# A helical minibinder against a Zn-dependent protease

The target is a Zn-dependent protease from Pseudomonadota, or possibly one domain of it: MGSETVNGSNAWLKTSAPSLAEMEAMAEDAYARLPEEFRTLCGNLVIRVEDFATDEVLEEMEIEDEFELLGLFQGIGLAQGYETTTGVLPNMIFLYRRPILDYWAEHEETLGDVVTHVLVHEIGHHFGLSDDDMERIEEEADT

The starting binder has 64 residues: MSREDFFFRVVGRIALFLARSNPELARLLARILYGYASPEVKRAFVALGGEFLLREAEEAARRQ

Folding the sequences together gives this model.
């Protein structure tokens, strides 16, 4: 903004946006900090970070703006009770880097909090909650 | 509020949401909340009407 940013030890001048790998590490760390008993309920969960959802996913979800989808849960979830059989594929959580960074830029949360909130939101689908229910729950929990 | 407190506040509300449709899972989530959450979060859960789930989780734990 002014000459004063040049005079200070402004750490932002040396900061890059998190890479895919760095954001994946943030999400893995957030998940690993959850209680082991809770993680057992989530089963064999795989976390991936990509820049955007694929066109196929966006079409399936009827989303026109790729920046609107911050995460995705893919799997059967606990609500159906089909988790222990041999050959069951892992549940997948995708976090979308560009939408998450866009959200972060627009709001007054830390990036770690944004990543944690997106992760918790997608875990909610594992328990059978809708997007609307999770959004309300998260909003109420944050106060 | 810490990320940990936020997480457990969400867990408690999920448990209450599931209390009718999947009471066994709701009780498991309440047990996890009770075992790990701060006293402040436990009090908030009770204020939301979660006492019955917490009581049942405590009873189940004693039978083990």
């Amino acid at each position: 903004m002014g000459s004063e940013t040049v005079n200070g030890s402004n750490a932002w001048l040396k900061t890059s946006a998190p890479s895919l790998a760095e954001m994946e590490a943030m999400a893995e760390d957030a998940y690993a900090r959850l209680p082991e008993e809770f993680r057992t309920l989530c089963g064999n969960l795989v976390i991936r970070v990509e820049d955007f959802a694929t066109d196929e996913v966006l079409e399936e979800m009827e989303i026109e703006d790729e920046f609107e989808l911050l995460g995705l849960f893919q799997g059967i979830g606990l609500a159906q009770g089909y988790e222990t059989t041999t050959g069951v594929l892992p549940n997948m959580i995708f976090l979308y880097r560009r939408p998450i960074l866009d959200y972060w830029a627009e709001h007054e949360e830390t990036l770690g909090d944004v990543v944690t909130h997106v992760l918790v939101h997608e875990i909610g689908h594992h328990f059978g909650l809708s997007d609307d229910d999770m959004e309300r729950i998260e909003e109420e929990a944050d106060t | 509020m810490s990320r940990e407190d936020f997480f457990f506040r969400v867990v408690g509300r999920i448990a209450l949401f599931l209390a009718r449709s999947n009471p066994e899972l709701a009780r498991l989530l309440a047990r996890i909340l009770y075992g790990y959450a701060s006293p402040e979060v436990k009090r908030a859960f009770v204020a939301l009407g979660g006492e019955f789930l917490l009581r049942e989780a405590e009873e189940a734990a004693r039978r083990q």

The site is a largely hydrophobic surface with acidic edges. Target residues L34, P35, F38 and L41 form one side, next to E37. The other side runs from D113, T116 and H117, past V120 and F127, through the G128 and L129 loop to a helix bearing M134, I137 and E140.

The binder's first helix lays R3, F6, F7, V10, R13, I14 and F17 along this surface. Its second helix brings L28, L29, I32 and Y36 to the patch around target F38. All structures and binding outcomes here are computed predictions, and none is a laboratory measurement. Each mutant is made from, and compared with, the best design so far, called the baseline.

## Along the first helix

So here's the deal with R3P: it is predicted to bind better than the starting design. Arginine, at the beginning of the first helix, makes a hydrogen bond to target T110 and a salt bridge with D113. Proline gives up both but still rests against target D113 and T116, while binder F6 gains contact with target M134. Proline often suits the first turn of a helix, so its rigidity may be worth more than those polar bonds. R3P becomes the baseline.

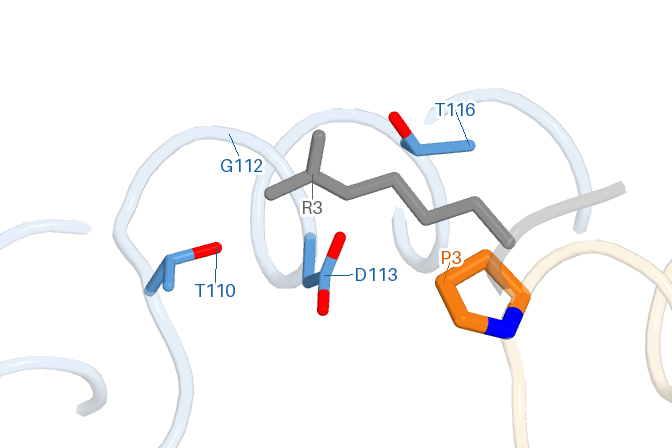
R3P is shown with the old side chain in gray, the new one in orange, and target T110, G112, D113 and T116 in blue. Throughout, dashed lines are the polar contacts of just the one model drawn; some don't hold up in repeat predictions, and the text doesn't count them.

Carrying I14P, the binder is expected to be far weaker than the baseline. Isoleucine lies against target F127 and L129, whereas the mutant cannot be placed reliably on the target. Position 14 is well inside the helix, where proline removes a backbone hydrogen bond and probably distorts the binding face.

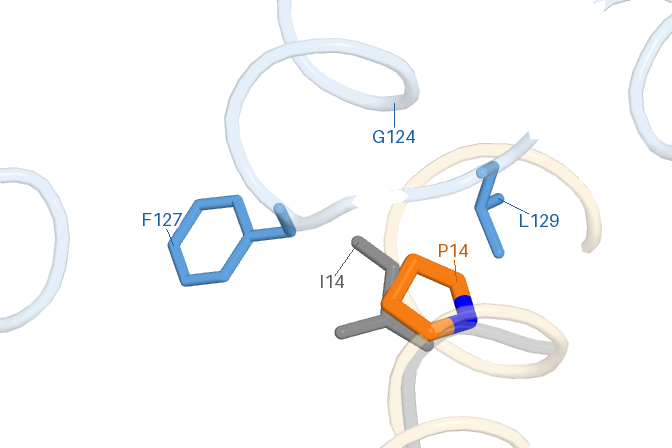
I14P is laid onto the baseline's pose, beside target G124, F127 and L129.

## The rim and the hydrophobic center

If Y36H is tested, it is predicted to come out behind the baseline. This second-helix tyrosine leans on target P35 and hydrogen-bonds to E37. Histidine keeps the proline contact but loses the bond, plausibly because its shorter side chain cannot reach the carboxylate as the tyrosine hydroxyl does.

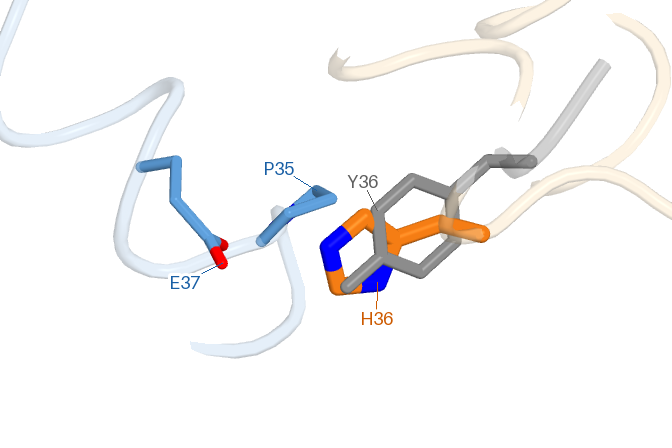
Y36H is shown with target P35 and E37.

Versus the baseline, V10F is modelled as much the weaker binder. Valine sits at the center of the first helix's binding face, against target V120 and I137. Phenylalanine also reaches target G124, L129 and M134, but binder F6 loses target M134, and binder M1 and R9 lose target I137. The rigid ring seems to make its extra contacts at the expense of its neighbors' fit.

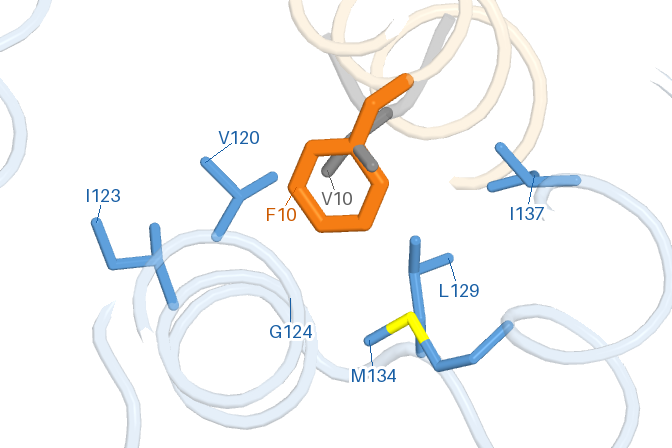
V10F is shown among target V120, G124, L129, M134 and I137.

In silico, the affinity of P3K+L25Y falls far below the baseline's. The mutations replace the proline against target D113 and T116 and a second-helix leucine against target L41. No dependable arrangement of the complex emerges, so contacts cannot explain the drop. Losing the proline could matter, as could the bulk of tyrosine, but the two effects cannot be separated.

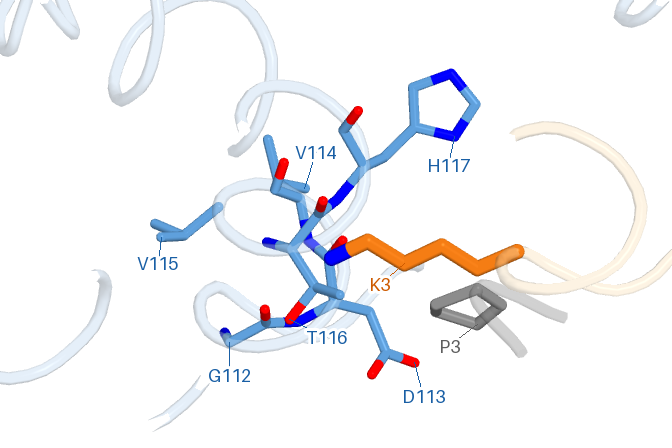
P3K, from the double mutant laid onto the baseline's pose, is shown near target D113, T116 and H117.

The P3H mutant is predicted to engage the target less strongly than the baseline does. Histidine keeps proline's contacts with target D113 and T116 and even adds a hydrogen bond to D113. As with the original arginine, a polar bond here does not compensate, which suggests that proline's advantage lies in its compact shape or its restraint of the backbone.

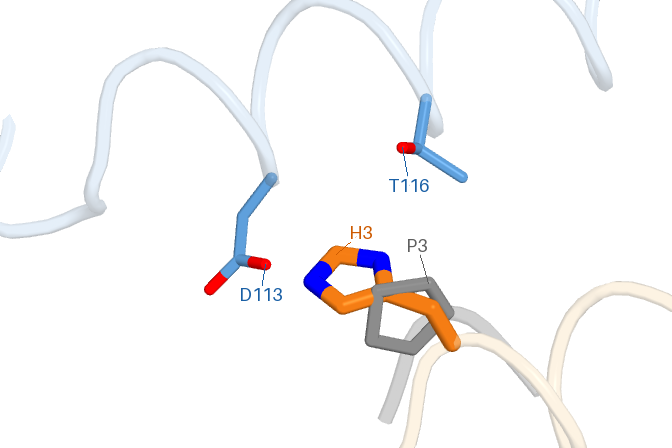
P3H is shown beside target D113 and T116.

With V10M, the story is that predicted binding stays about the same. Methionine retains valine's contacts with target V120 and I137 and extends to I123, G124 and M134. Unlike phenylalanine, it costs its neighbors nothing, probably because a flexible chain can bend into the available space. The added reach brings no clear benefit, so valine stays.

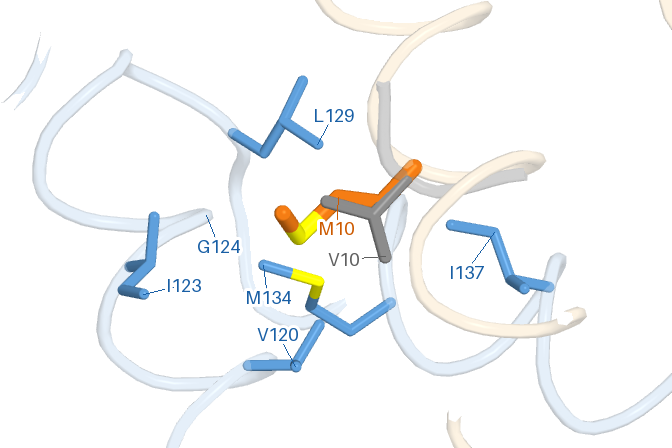
V10M is shown among target V120, I123, G124, M134 and I137.

## The flanks around target F38 and H117

Carrying I32Y, the binder is expected to be much weaker than the baseline. Isoleucine, on the second helix, fits against target E37 and F38, while tyrosine touches P35 instead. Binder F8 and Y36 both lose target P35, and Y36 also loses its hydrogen bond to target E37. The larger ring appears to displace the residues that normally hold this edge.

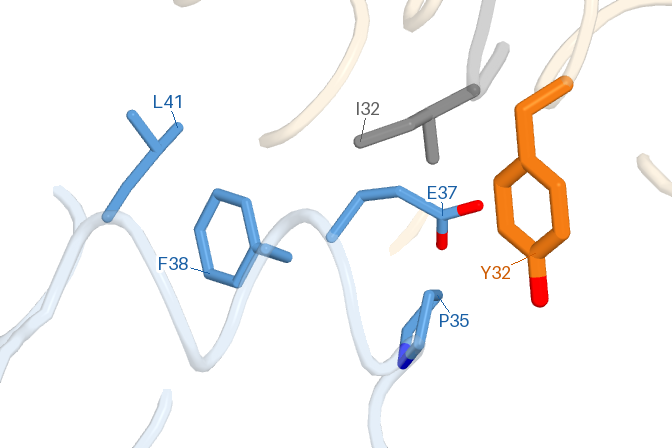
I32Y is shown with target P35, E37, F38 and L41.

If F6Y is tested, the prediction puts it far behind the baseline. This first-helix phenylalanine nestles among target H117, V120, M134, I137 and E138. Tyrosine keeps only H117, and the contacts of binder M1 and P3 change too. The only added group is a hydroxyl, so the likely explanation is a snug pocket with no room or suitable partner for it.

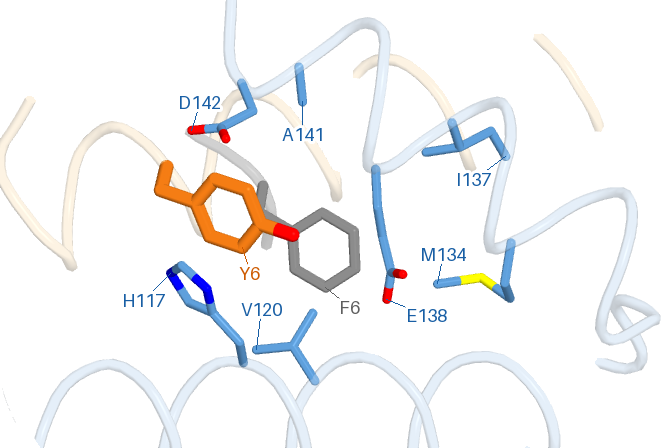
F6Y is shown with target H117, V120, M134, I137 and E138.

## The edge beside target E140

Versus the baseline, R13V is computed to be about an equally good binder. Arginine, on the first helix, touches target L129 and I137 and forms a salt bridge with E140, but also lies near the positive charge of target R136. Valine keeps the hydrophobic contacts and drops both charge interactions. The lost attraction and the relieved repulsion may roughly cancel, and the mutation is not kept.

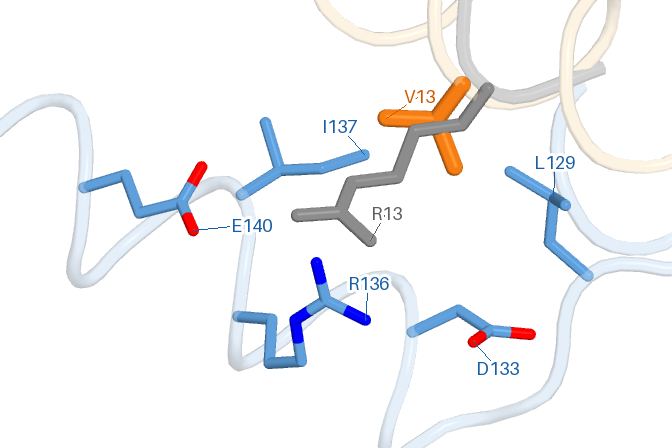
R13V is shown near target L129, R136, I137 and E140.

In silico, the affinity of R13Y is on par with the baseline's. Tyrosine lies along target L129, R136, I137 and E140, replacing the salt bridge to E140 with a hydrogen bond. Arginine, valine and tyrosine all cover target L129 and I137, which may be most of what this position needs. Arginine remains.

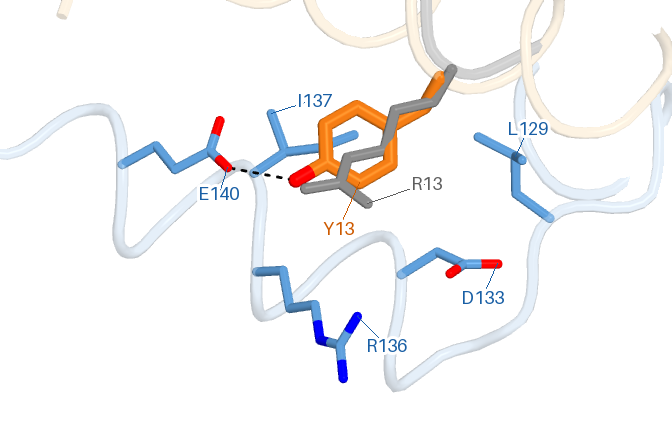
R13Y is shown near target L129, R136, I137 and E140.

## The second helix at target L41 and E37

The L28A mutant is predicted to engage the target more strongly than the baseline does. Alanine still touches target L41, as leucine did, and binder L25 now reaches target F127. A smaller side chain may let the second helix settle more comfortably, and alanine also favors helical structure. L28A joins R3P in the baseline.

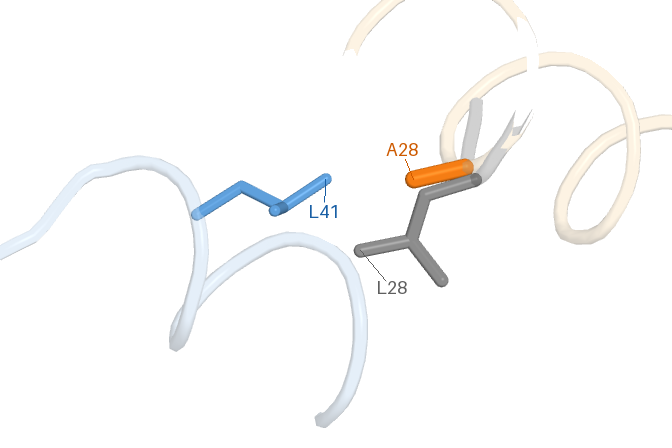
L28A is shown against target L41.

Here's the deal with G35R: its predicted binding is about the same as the new baseline's. The binder's glycine has no lasting contact with the target, whereas arginine forms a salt bridge with target E37. A charge pair at the rim competes with water and restricts a flexible side chain, which may explain the lack of a clear gain. The baseline is unchanged.

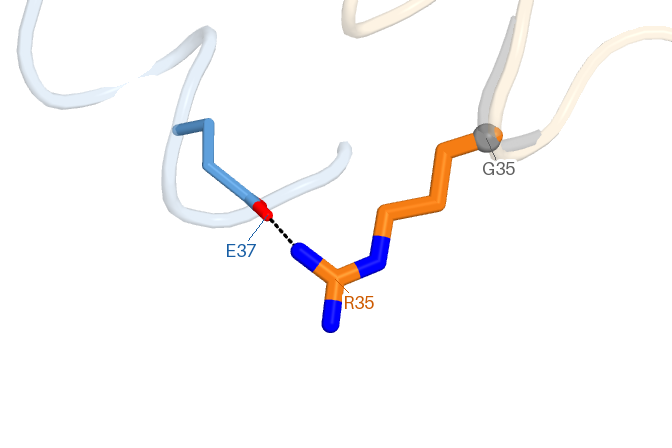
G35R is shown beside target E37.

## The first helix, from target F38 to the F127 region

Carrying F6V+F17Y, the binder is expected to be weaker than the baseline. Valine leaves the pocket that F6 fills and only grazes target A141 and D142. Position 17 moves from target G128 and L129 to L129, D133 and I137, and the whole binder shifts on the site. Emptying the F6 pocket is a plausible cause, but neither mutation is examined alone.

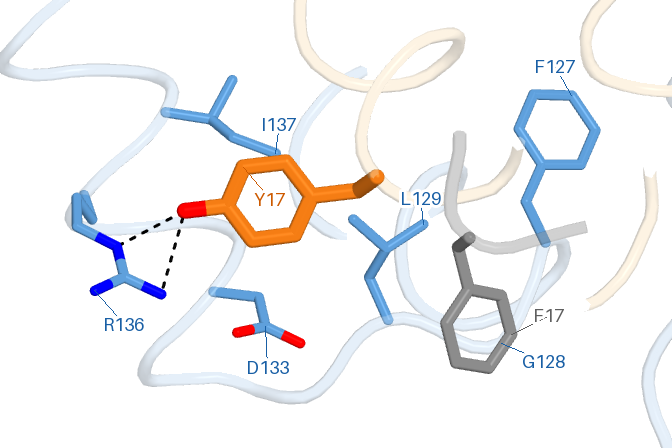
F17Y, from the double mutant, is shown with target G128, L129, D133 and I137.

If F7I is tested, it is predicted to come out far behind the baseline. Phenylalanine spans the two sides of the site, touching target L34, P35 and F38 as well as V120. Isoleucine holds on to only L34 and V120, and binder P3 loses target T116. Hydrophobicity alone seems insufficient here, and the reach and flat face of the ring probably matter.

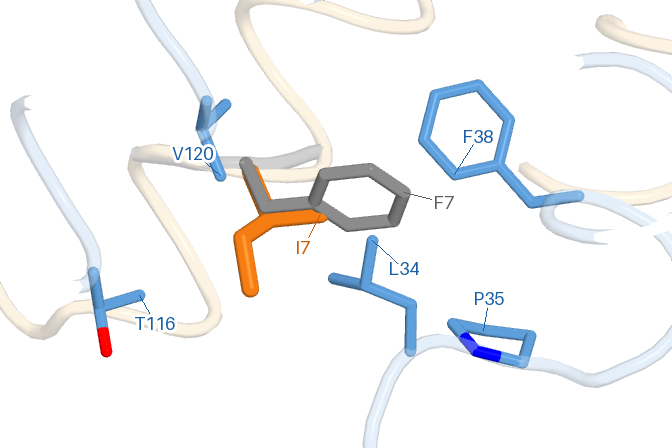
F7I is shown with target L34, P35, F38, T116 and V120.

Versus the baseline, L18H+G35R is modelled as the stronger binder. Leucine 18, late in the first helix, only brushes target F127, while histidine hydrogen-bonds to that residue's backbone. Binder R35 again pairs with target E37. Since G35R alone makes little difference on this same baseline, the gain probably comes from H18, although it may depend on having both. Both mutations are carried forward.

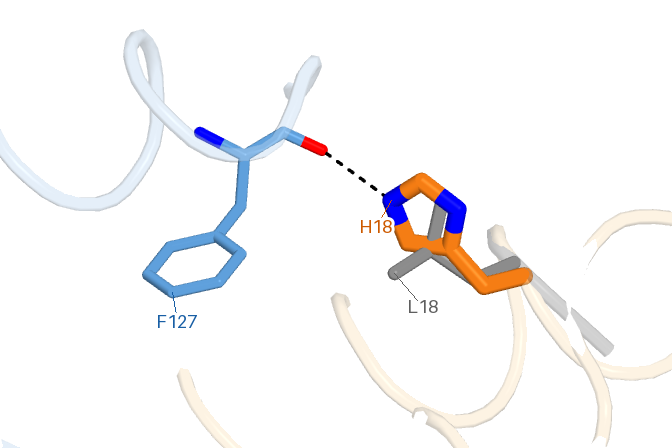
L18H, from the double mutant, is shown beside target F127.

## The whole interface

The best design overall is R3P+L18H+L28A+G35R. It is predicted to bind far better than the start, and its interface is modelled with confidence.

Its sequence is: MSPEDFFFRVVGRIALFHARSNPELARALARILYRYASPEVKRAFVALGGEFLLREAEEAARRQ

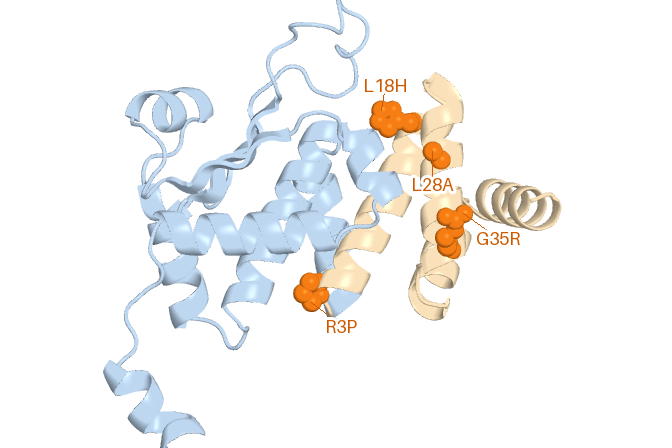
The final complex is shown with the target in pale blue, the binder in pale orange, and side chains that differ from the start as orange spheres.

The predictions favor a closely fitted hydrophobic face on the binder's first helix. That means phenylalanine at 6 for the pocket by target H117 and M134, and phenylalanine at 7 to bridge target F38 and V120. Position 10 takes valine or a flexible methionine, and isoleucine at 14 covers target F127 and L129. On the second helix, they favor a small alanine at 28 against target L41, isoleucine at 32 against target F38, and tyrosine at 36 to bond with target E37.

Around that core, the preferred binder residues are proline at 3 and, in the company of R35, histidine at 18 for the target's backbone. Position 13 accepts quite different side chains, and salt bridges at the rim show little predicted value on their own.

The changes to avoid are proline in the middle of the first helix, bulky rings at 10 or 32, a hydroxyl on the ring at 6, and loss of the ring at 7. On this surface, extra contacts appear to count for less than keeping the neighboring side chains seated.